Mutational analysis of an antibody Fv designed against a mannitol-specific enzyme IIA

The target was the mannitol-specific phosphotransferase enzyme IIA component from Mycoplasma pneumoniae.

Target sequence: MKLLKNNIYINVYLKNKQEIFEFVFKKFKEDGAVLDSFLPAIVERDKAASVAIGNYLFLPHPVYDEIANIQKEKMVFIGLKDVINIDGQPIKFICGLALKGEHQMDALQSLAIAFSDPEEVEKLVKDKDLTQDKVLEFLAKHN

Starting Fv, with VH and VL each numbered sequentially: VH: QVQLVQSGAEVKKPGASVKVSCKAFGYTFKNYGIHWVRQAPGQGLEWVGWILLRYPFANYAQKFQGRVTMTRDTSISTAYMELSRLRSDDTAVYYCARLDIFMRKLDIWGQGTMVTVSS VL: DIQMTQSPSSVSASVGDRVTIACRASESIGPALNWYQQRPGKAPQLLIYAASNLQSGVPSRFSGSGSGTDFTLTINSLQPEDFATYYCQQGYSYRATFGGGTKLEIK

Predicted structure:
């Protein structure tokens, strides 16, 4: 998994999908990871089937073979300040993916495993002292 | 075209083991998961466990922990479930089902494998 | 594990009737509830996923609703092929626990 500690943002205030997509895009654009066309690509992917996959997790990513807008592979993880409702689900965490082919599938499956235990996810949601290191530990613990 | 095809019926004695296979056709096997679900005669569906296909990860129902092993061979698009120390109450039809990991649904089911454990 | 409780265990109905089947989760699962139909001697088939989405090829007389702990499958204008057993299953934790089933019988 290509998540670096400095790509983990904690206590971020975002109100809705549009702000989330724009924040994820901005973080990837700042690092030269993506072209401008990445933003509409992740928006269109979510329209086809919501990327709110349960257990408080929202997963902005482009369709599997739409990789022309990715210049460098990168992930971003966001812990929101507050739980928000997206597509009828509570969301506290966002993981944005700028990954190609098999690396995208590997990340999606790793995140599915990490977020598979509702009790462990609830502990993470309720942790008032969440840190970047705690996030990394949580993601590694279930792998 | 998309389907799961399971191995044939098995008759076993108490104390033996059984290994059921589940071969995938028509889709990219390692992009999905596989659940195993059993159904005793006249009974409901009982979840046995699931396996992730890209990595050697399996997770089992507590009832089967220590007696079941789930594996796969991605080179032949086949998942396996092995149940050991069989008892008469393990007599059931055993199903494999494809997990759409993202949508979290079991959208394709195998035809089932009858395992009979005669006392 | 999350326990799924289904009611009723059986129901008798006539062709053309409207039937409602309930499913309750032991803890909140959001919308992560799937419904399956099993005809006698056959493997289960997915009907509805994420509480209310019809699987491709499923007739529109099937509908699902609910979120959290309480869910409902509704079959409008019952047809002869709908006499089967119906199962709910939670997809929230990937530990795919099932309800006990509801057998729908012809009256």
């Amino acid at each position: 998994m290509k998540l670096l500690k400095n790509n983990i943002y904690i206590n971020v205030y975002l109100k809705n999908k549009q702000e989330i997509f724009e924040f994820v895009f901005k973080k990837f654009k700042e690092d030269g990871a993506v072209l401008d066309s990445f933003l509409p690509a992740i928006v269109e992917r979510d329209k086809a089937a919501s990327v709110a996959i349960g257990n408080y997790l929202f997963l902005p990513h482009p369709v599997y073979d739409e990789i022309a807008n990715i210049q460098k592979e990168k992930m971003v993880f966001i812990g929101l300040k507050d739980v928000i409702n997206i597509d009828g689900q509570p969301i506290k965490f966002i993981c944005g993916l700028a990954l190609k082919g098999e690396h995208q599938m590997d990340a999606l499956q790793s995140l599915a495993i990490a977020f598979s235990d509702p009790e462990e996810v609830e502990k993470l949601v309720k942790d008032k002292d969440l840190t970047q290191d705690k996030v990394l530990e949580f993601l590694a613990k279930h792998n | 075209q998309v389907q799961l095809v399971q191995s044939g019926a098995e008759v076993k004695k108490p104390g033996a083991s059984v290994k059921v296979s589940c071969k995938a056709f028509g889709y990219t096997f390692k992009n999905y998961g596989i659940h195993w679900v059993r159904q005793a005669p006249g009974q409901g569906l009982e979840w046995v466990g699931w396996i992730l296909l890209r990595y050697p990860f399996a997770n089992y129902a507590q009832k089967f922990q220590g007696r079941v092993t789930m594996t796969r061979d991605t080179s032949i698009s086949t998942a396996y479930m092995e149940l050991s120390r069989l008892r008469s109450d393990d007599t059931a039809v055993y199903y494999c089902a494809r997990l759409d990991i993202f949508m979290r649904k079991l959208d394709i089911w195998g035809q089932g494998t009858m395992v009979t454990v005669s006392s | 594990d999350i326990q799924m409780t289904q009611s009723p265990s059986s129901v008798s109905a006539s062709v053309g009737d409207r039937v409602t089947i309930a499913c309750r989760a032991s803890e909140s699962i959001g919308p992560a509830l799937n419904w399956y139909q099993q005809r006698p001697g056959k493997a289960p088939q997915l009907l509805i996923y994420a509480a209310s989405n019809l699987q491709s090829g499923v007739p529109s007389r099937f509908s699902g609703s609910g979120s959290g702990t309480d869910f409902t499958l509704t079959i409008n204008s019952l047809q002869p092929e709908d006499f089967a057993t119906y199962y709910c299953q939670q997809g929230y934790s990937y530990r795919a626990t099932f309800g006990g089933g509801t057998k729908l019988e012809i009256k």

All structures and binding outcomes described here were predicted computationally, and none was measured.

The first variant combined VH N31F and Y55T, and its predicted binding was about level with the starting design, which remained the reference. VH Asn31 had rested against target Met105, and phenylalanine also reached Tyr64 and Glu102. VH Thr55, however, lost the tyrosine's hydrogen bond to the backbone of target Asp106 and most of its contact with Gln109. The pose shifted, and the gain and loss may have cancelled.

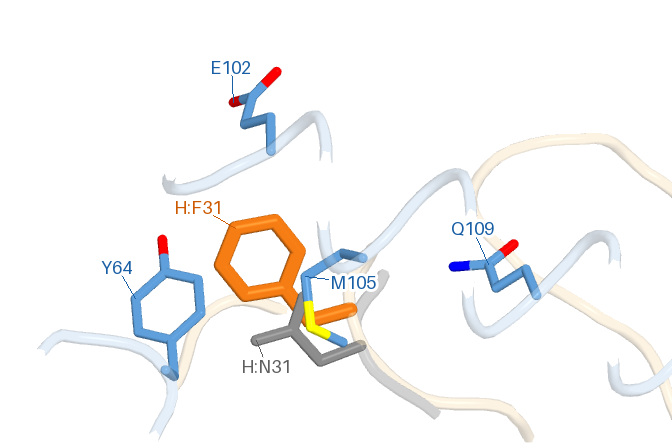
VH N31F, with the old side chain in gray, the new one in orange and target Tyr64, Glu102, Met105 and Gln109 in blue. Dashes in these pictures mark polar contacts in a single prediction; the text goes by what most predictions agree on, which may be fewer bonds.

Next to the reference, the variant with VH R104T and VL S93T was predicted to bind about equally well, and it was not kept. Shortening VH Arg104 removed its packing against target Ile53, while VL Thr93 only grazed target Asn55 and Pro118, where serine had made no steady contact. The binder settled into a different pose, which may have compensated.

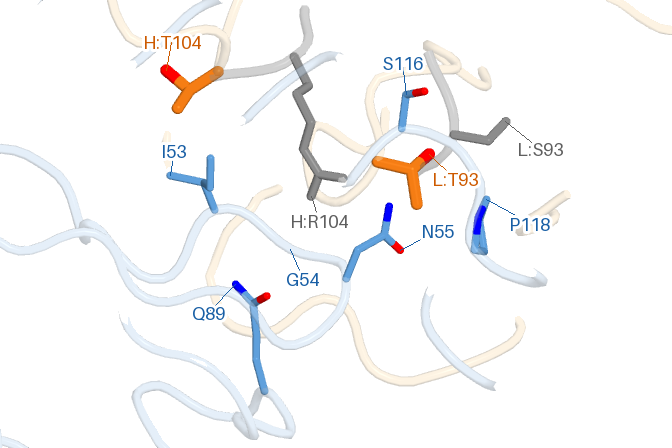
VH R104T and VL S93T near target Ile53, Gly54, Asn55 and Pro118.

In our computational screen, VH M103F with VL Y92L was predicted to strengthen binding greatly. Both original residues had made only marginal contact. VH Phe103 now lay against target Arg45 and Ala49, VL Leu92 fitted against target Gly54 and Gln89, and VL Ser28 gained a backbone hydrogen bond to that glutamine. Closer nonpolar packing by both CDR3 loops probably explained the gain, although neither mutation was tested alone. This variant became the reference.

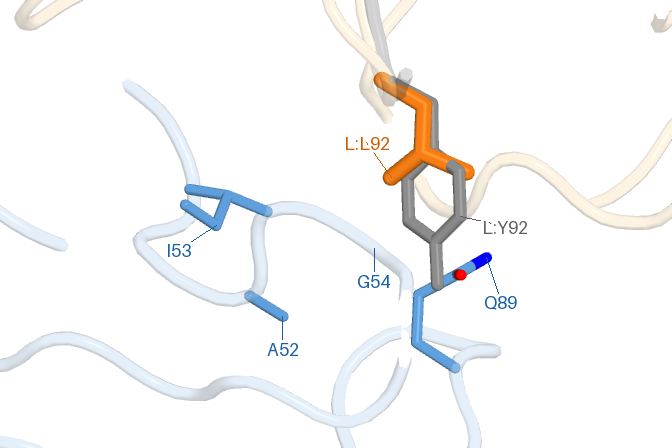
VL Y92L near target Ala52, Ile53, Gly54 and Gln89, with the old binder laid onto the new pose.

When the binder took on VH N31M and VL L92N, the result was a large predicted loss of binding, and both were discarded. VH Met31 kept the contact with target Met105 and added Tyr64, but VL Asn92 gave up the packing against target Gly54 and Gln89. The pose moved, and VH Arg54 and Tyr55 lost contacts with target Gln109. A small polar amide was plausibly a poor substitute for leucine, though the methionine may also have contributed.

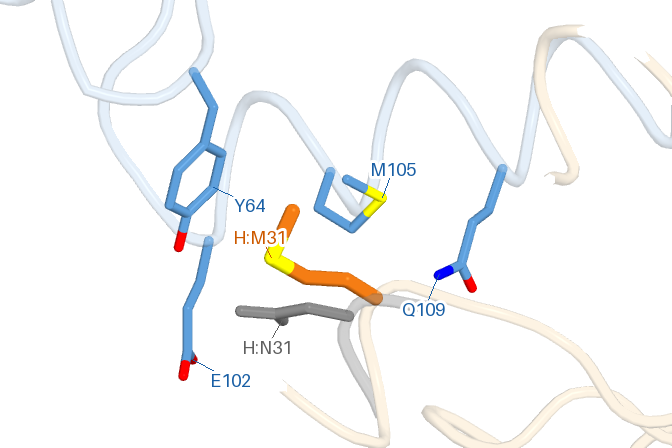
VH N31M near target Tyr64, Glu102, Met105 and Gln109.

Compared with the reference, the VL P31D variant was predicted to bind better. Proline had only brushed target Ser50 and Asp87, whereas aspartate packed against Ala49 and Ser50 and hydrogen-bonded to the Ser50 backbone. This target loop appeared to reward a side chain able to accept a hydrogen bond, which proline's cannot do. The mutation was carried forward.

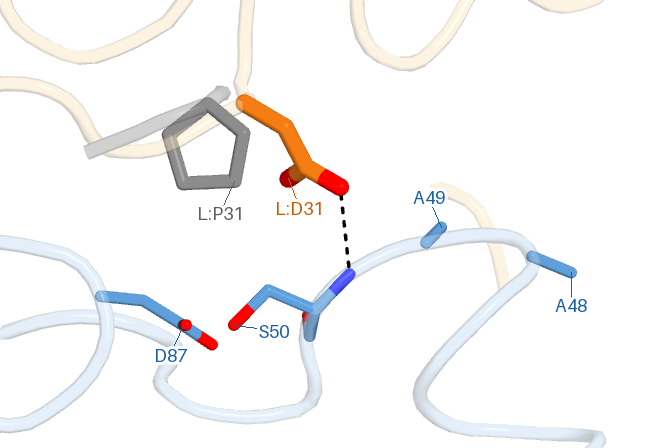
VL P31D near target Ala48, Ala49, Ser50 and Asp87.

In the screen, VL S28L with L92T was predicted to weaken binding, so the reference stood. VL Leu28 still touched target Gly88 but lacked the serine's hydrogen bonds to Gly88 and Gln89. VL Thr92 scarcely reached target Ile53, Gly54 and Gln89, against which leucine had packed. Either loss could have mattered, but this was the second weaker variant with a smaller, polar residue at VL 92.

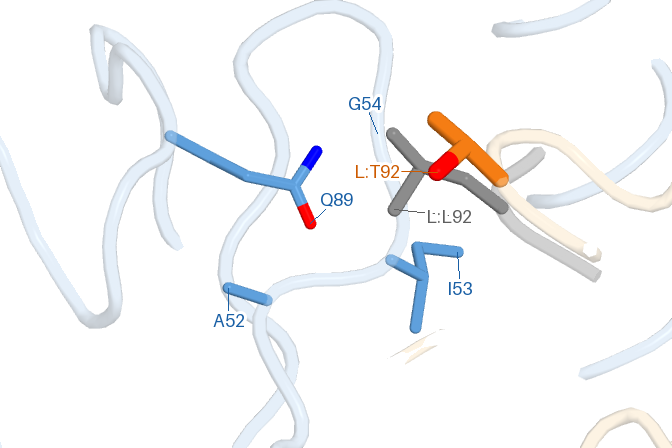
VL L92T near target Ala52, Ile53, Gly54 and Gln89.

Giving the binder VH L52A and I101F resulted in a predicted improvement, and both mutations entered the reference. VH Ala52 kept the contact with target Ile113 but lost that with Gln109. VH Phe101 retained the isoleucine's packing against target Gln109 and extended to Ala112. Nearby, VH Asn31 and Tyr55 gained hydrogen bonds to target Glu102 and Asp106, respectively. Redistributing bulk between the loops may have seated the binder better along this helix.

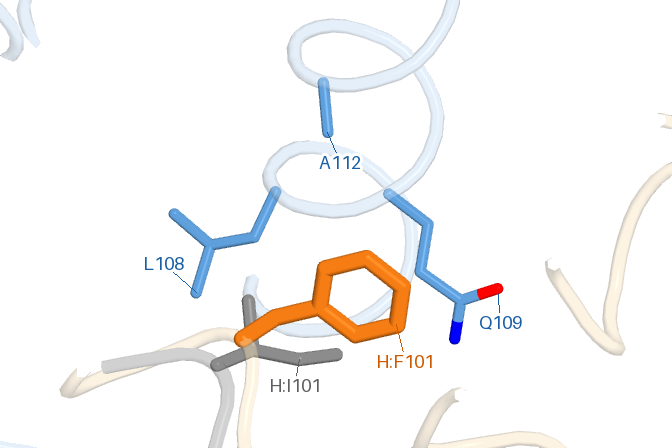
VH I101F near target Leu108, Gln109 and Ala112.

Next to the new reference, the VH W50I variant was predicted to bind worse and was dropped. Tryptophan had only skimmed target Ala112, and isoleucine made no steady contact, so direct interactions explained little. However, VH Ala52, Arg54 and Tyr55 lost packing against target Ile113, Gln109 and Asp106, respectively, suggesting that the large ring helped position CDR-H2.

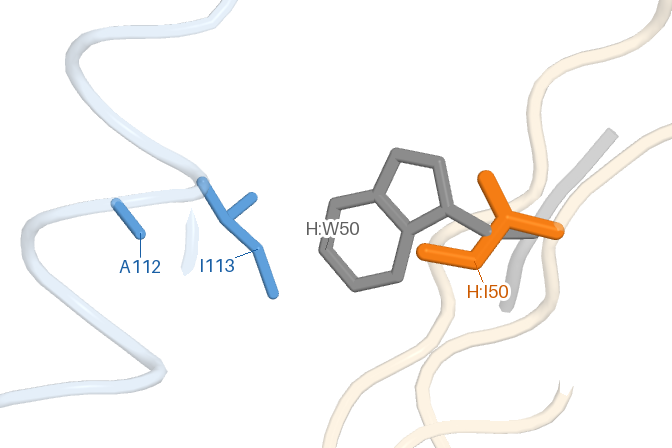
VH W50I near target Ala112 and Ile113.

The combination of VH F101N and VL S93Q was predicted to weaken binding and was not retained. VH Asn101 made only faint contact where the ring had covered target Gln109 and Ala112. VL Gln93 lost the hydrogen bonds that serine had by then formed with the backbone of target Ile53, and the salt bridge from VH Arg54 to target Glu102 also disappeared. Lost packing and lost polar bonds were both plausible causes.

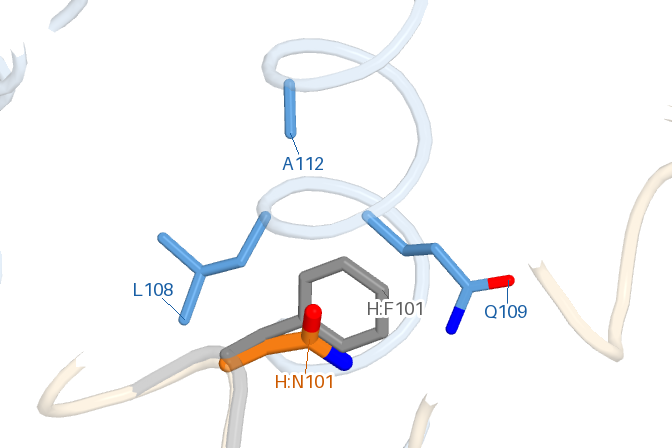
VH F101N near target Leu108, Gln109 and Ala112.

When the binder took on VL G30K and S93L, the result was a predicted loss of binding, leaving the reference unchanged. VL Lys30 leaned against target Asp87, which glycine had hardly touched, but formed no salt bridge. VL Leu93 kept the main-chain bond to target Ile53 and exchanged the serine's side-chain bond for packing against Gly54 and Asn55. Elsewhere, VH Phe103 lost packing against target Arg45, and VL Ser28 against target Gly88, so the added bulk may have disturbed other contacts.

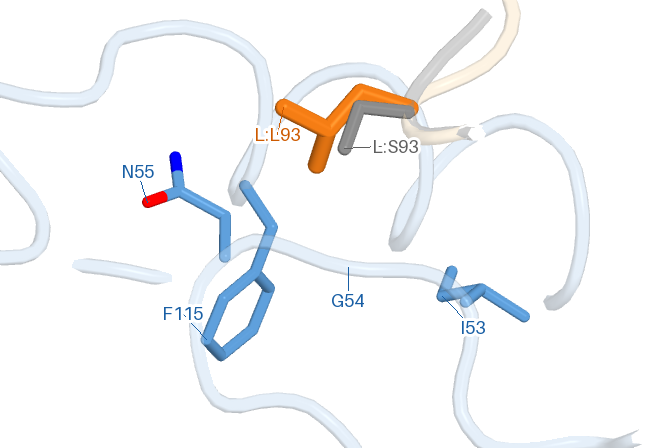
VL S93L near target Ile53, Gly54, Asn55 and Phe115.

Relative to the reference, the variant pairing VH Y32H with VL S93L was predicted to bind about equally well, and it was set aside. VH His32, like tyrosine, was at the fringe of target Gln109, and VL Leu93 made the same contacts as in the preceding variant. Leucine therefore seemed tolerable, which pointed indirectly to VL G30K as the source of the preceding loss.

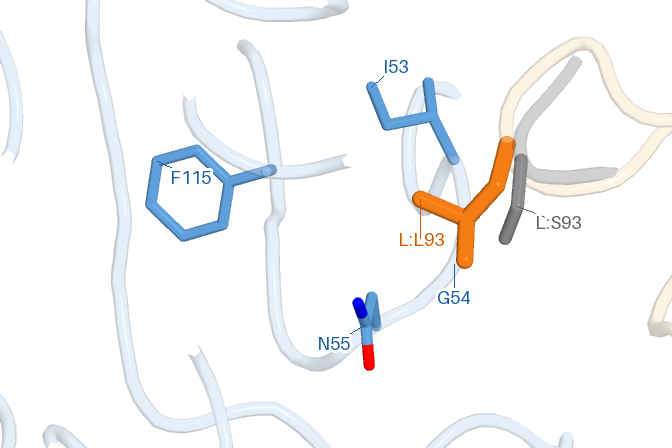
VL S93L alongside target Ile53, Gly54, Asn55 and Phe115.

In our screen, VH N31K was predicted to leave binding essentially unchanged and was not adopted. Asparagine had hydrogen-bonded to target Glu102 and touched Met105, whereas lysine formed salt bridges with Glu102 and Asp106. Meanwhile, VH Arg54 lost its bridge to target Glu102, and VH Tyr55 its hydrogen bond to target Asp106. The new charge apparently competed for acidic partners that were already engaged.

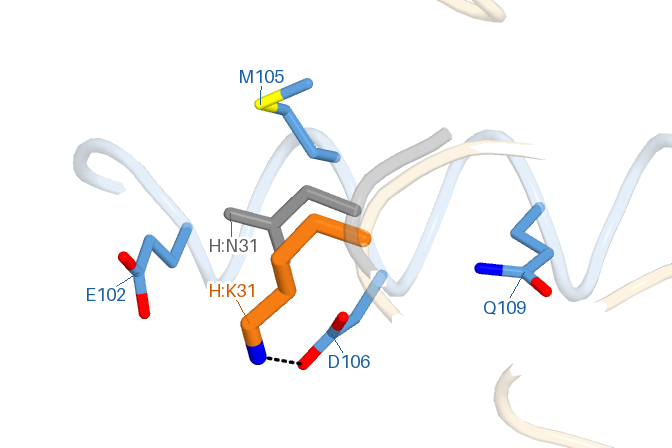
VH N31K near target Glu102, Met105, Asp106 and Gln109.

Introducing VH F102D resulted in a slight predicted improvement, and this variant became the reference. Phenylalanine had spread across target His61, Val63, Tyr64, Gln104 and Leu108. Aspartate kept the Leu108 contact and a backbone hydrogen bond to target Arg45, while adding a salt bridge to Arg45 and a hydrogen bond to His61. Complementary polar interactions seemed to narrowly outweigh the broad packing they replaced.

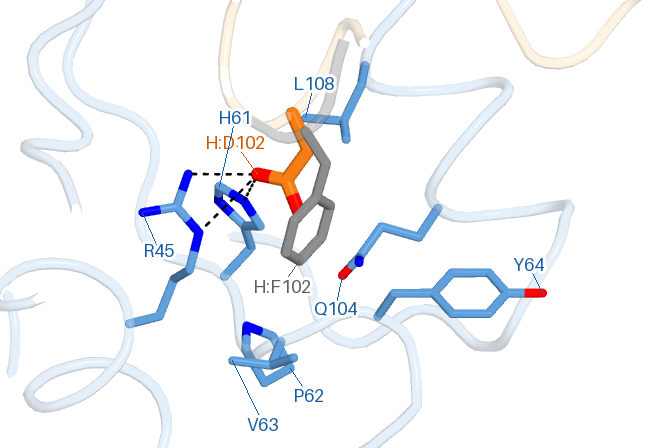
VH F102D near target Arg45, His61, Val63, Tyr64, Gln104 and Leu108.

Next to this reference, the variant with VH Y55H and F101L was predicted to bind about as well and was not kept. VH His55 preserved the hydrogen bonds to target Asp106 and Ser110 and the contact with Ile113, although it no longer packed against Asp106 or Gln109. VH Leu101 held target Gln109 but not Ala112, which VH Trp50 now covered. Each replacement probably retained the essential chemistry of its position.

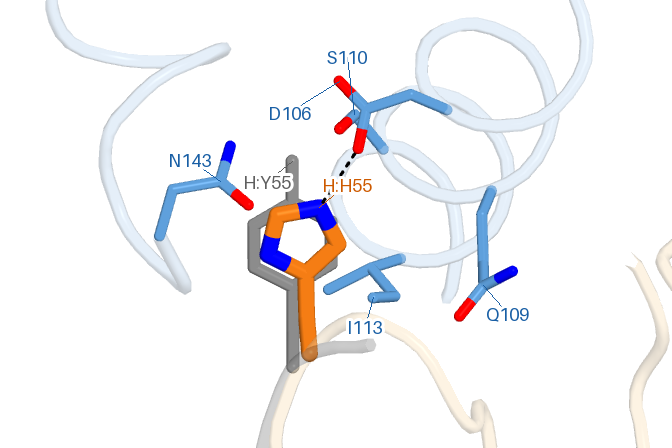
VH Y55H near target Asp106, Gln109, Ser110 and Ile113.

In the screen, VH F101L with VL Y94F was predicted to leave binding about the same, and the reference was retained. VH Leu101 again kept target Gln109 while losing Ala112. VL Phe94 lay against target Ala112 as tyrosine had, suggesting that the hydroxyl added little. Since both variants with leucine at VH 101 held level and the one with asparagine fell, hydrophobicity may have mattered more there than aromaticity.

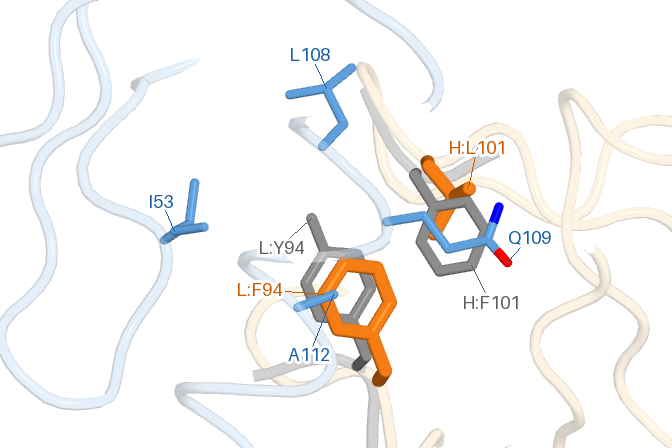
VH F101L and VL Y94F near target Ile53, Leu108, Gln109 and Ala112.

The best design overall carried VH L52A, I101F, F102D and M103F together with VL P31D and Y92L. It had a confidently modelled interface and was predicted to bind far better than the starting design.

Final sequence: VH: QVQLVQSGAEVKKPGASVKVSCKAFGYTFKNYGIHWVRQAPGQGLEWVGWIALRYPFANYAQKFQGRVTMTRDTSISTAYMELSRLRSDDTAVYYCARLDFDFRKLDIWGQGTMVTVSS VL: DIQMTQSPSSVSASVGDRVTIACRASESIGDALNWYQQRPGKAPQLLIYAASNLQSGVPSRFSGSGSGTDFTLTINSLQPEDFATYYCQQGLSYRATFGGGTKLEIK

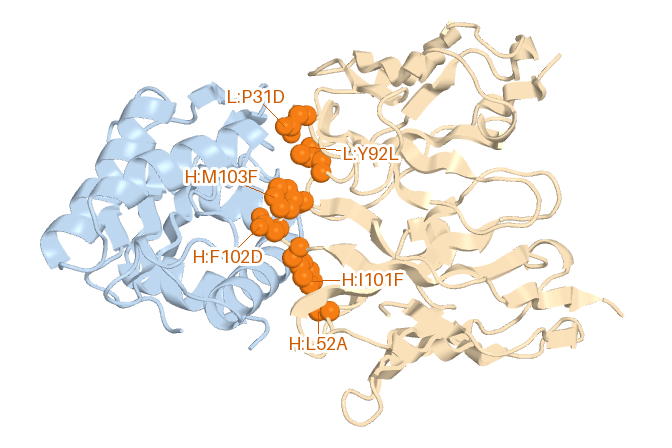
The final complex, with the target in pale blue, the binder in pale orange and side chains that differ from the start as orange spheres.

Taken together, the predictions favored a binder that matched the target helix from Glu102 to Ser116 with both polar and nonpolar groups. These were a positive charge at VH 54 for target Glu102 and Asp106, a hydrogen-bonding ring at VH 55, and hydrophobic side chains at VH 57, VH 101 and VL 94 around target Gln109, Ala112 and Ile113. Alanine at VH 52 was favored alongside VH Phe101, as was tryptophan at VH 50. Near target Arg45, the preferred design had aspartate at VH 102, by a small margin, and phenylalanine at VH 103. The target's loops were best met by leucine at VL 92, an acceptor such as aspartate at VL 31, and hydrogen bonds from VL Ser28 and Ser93.

The predictions disfavored isoleucine at VH 50. On the less direct evidence of paired mutations, they also disfavored small polar residues at VL 92 or VH 101, leucine at VL 28, lysine at VL 30 and glutamine at VL 93. Larger side chains at VH 31 added contacts, but none came with a predicted gain.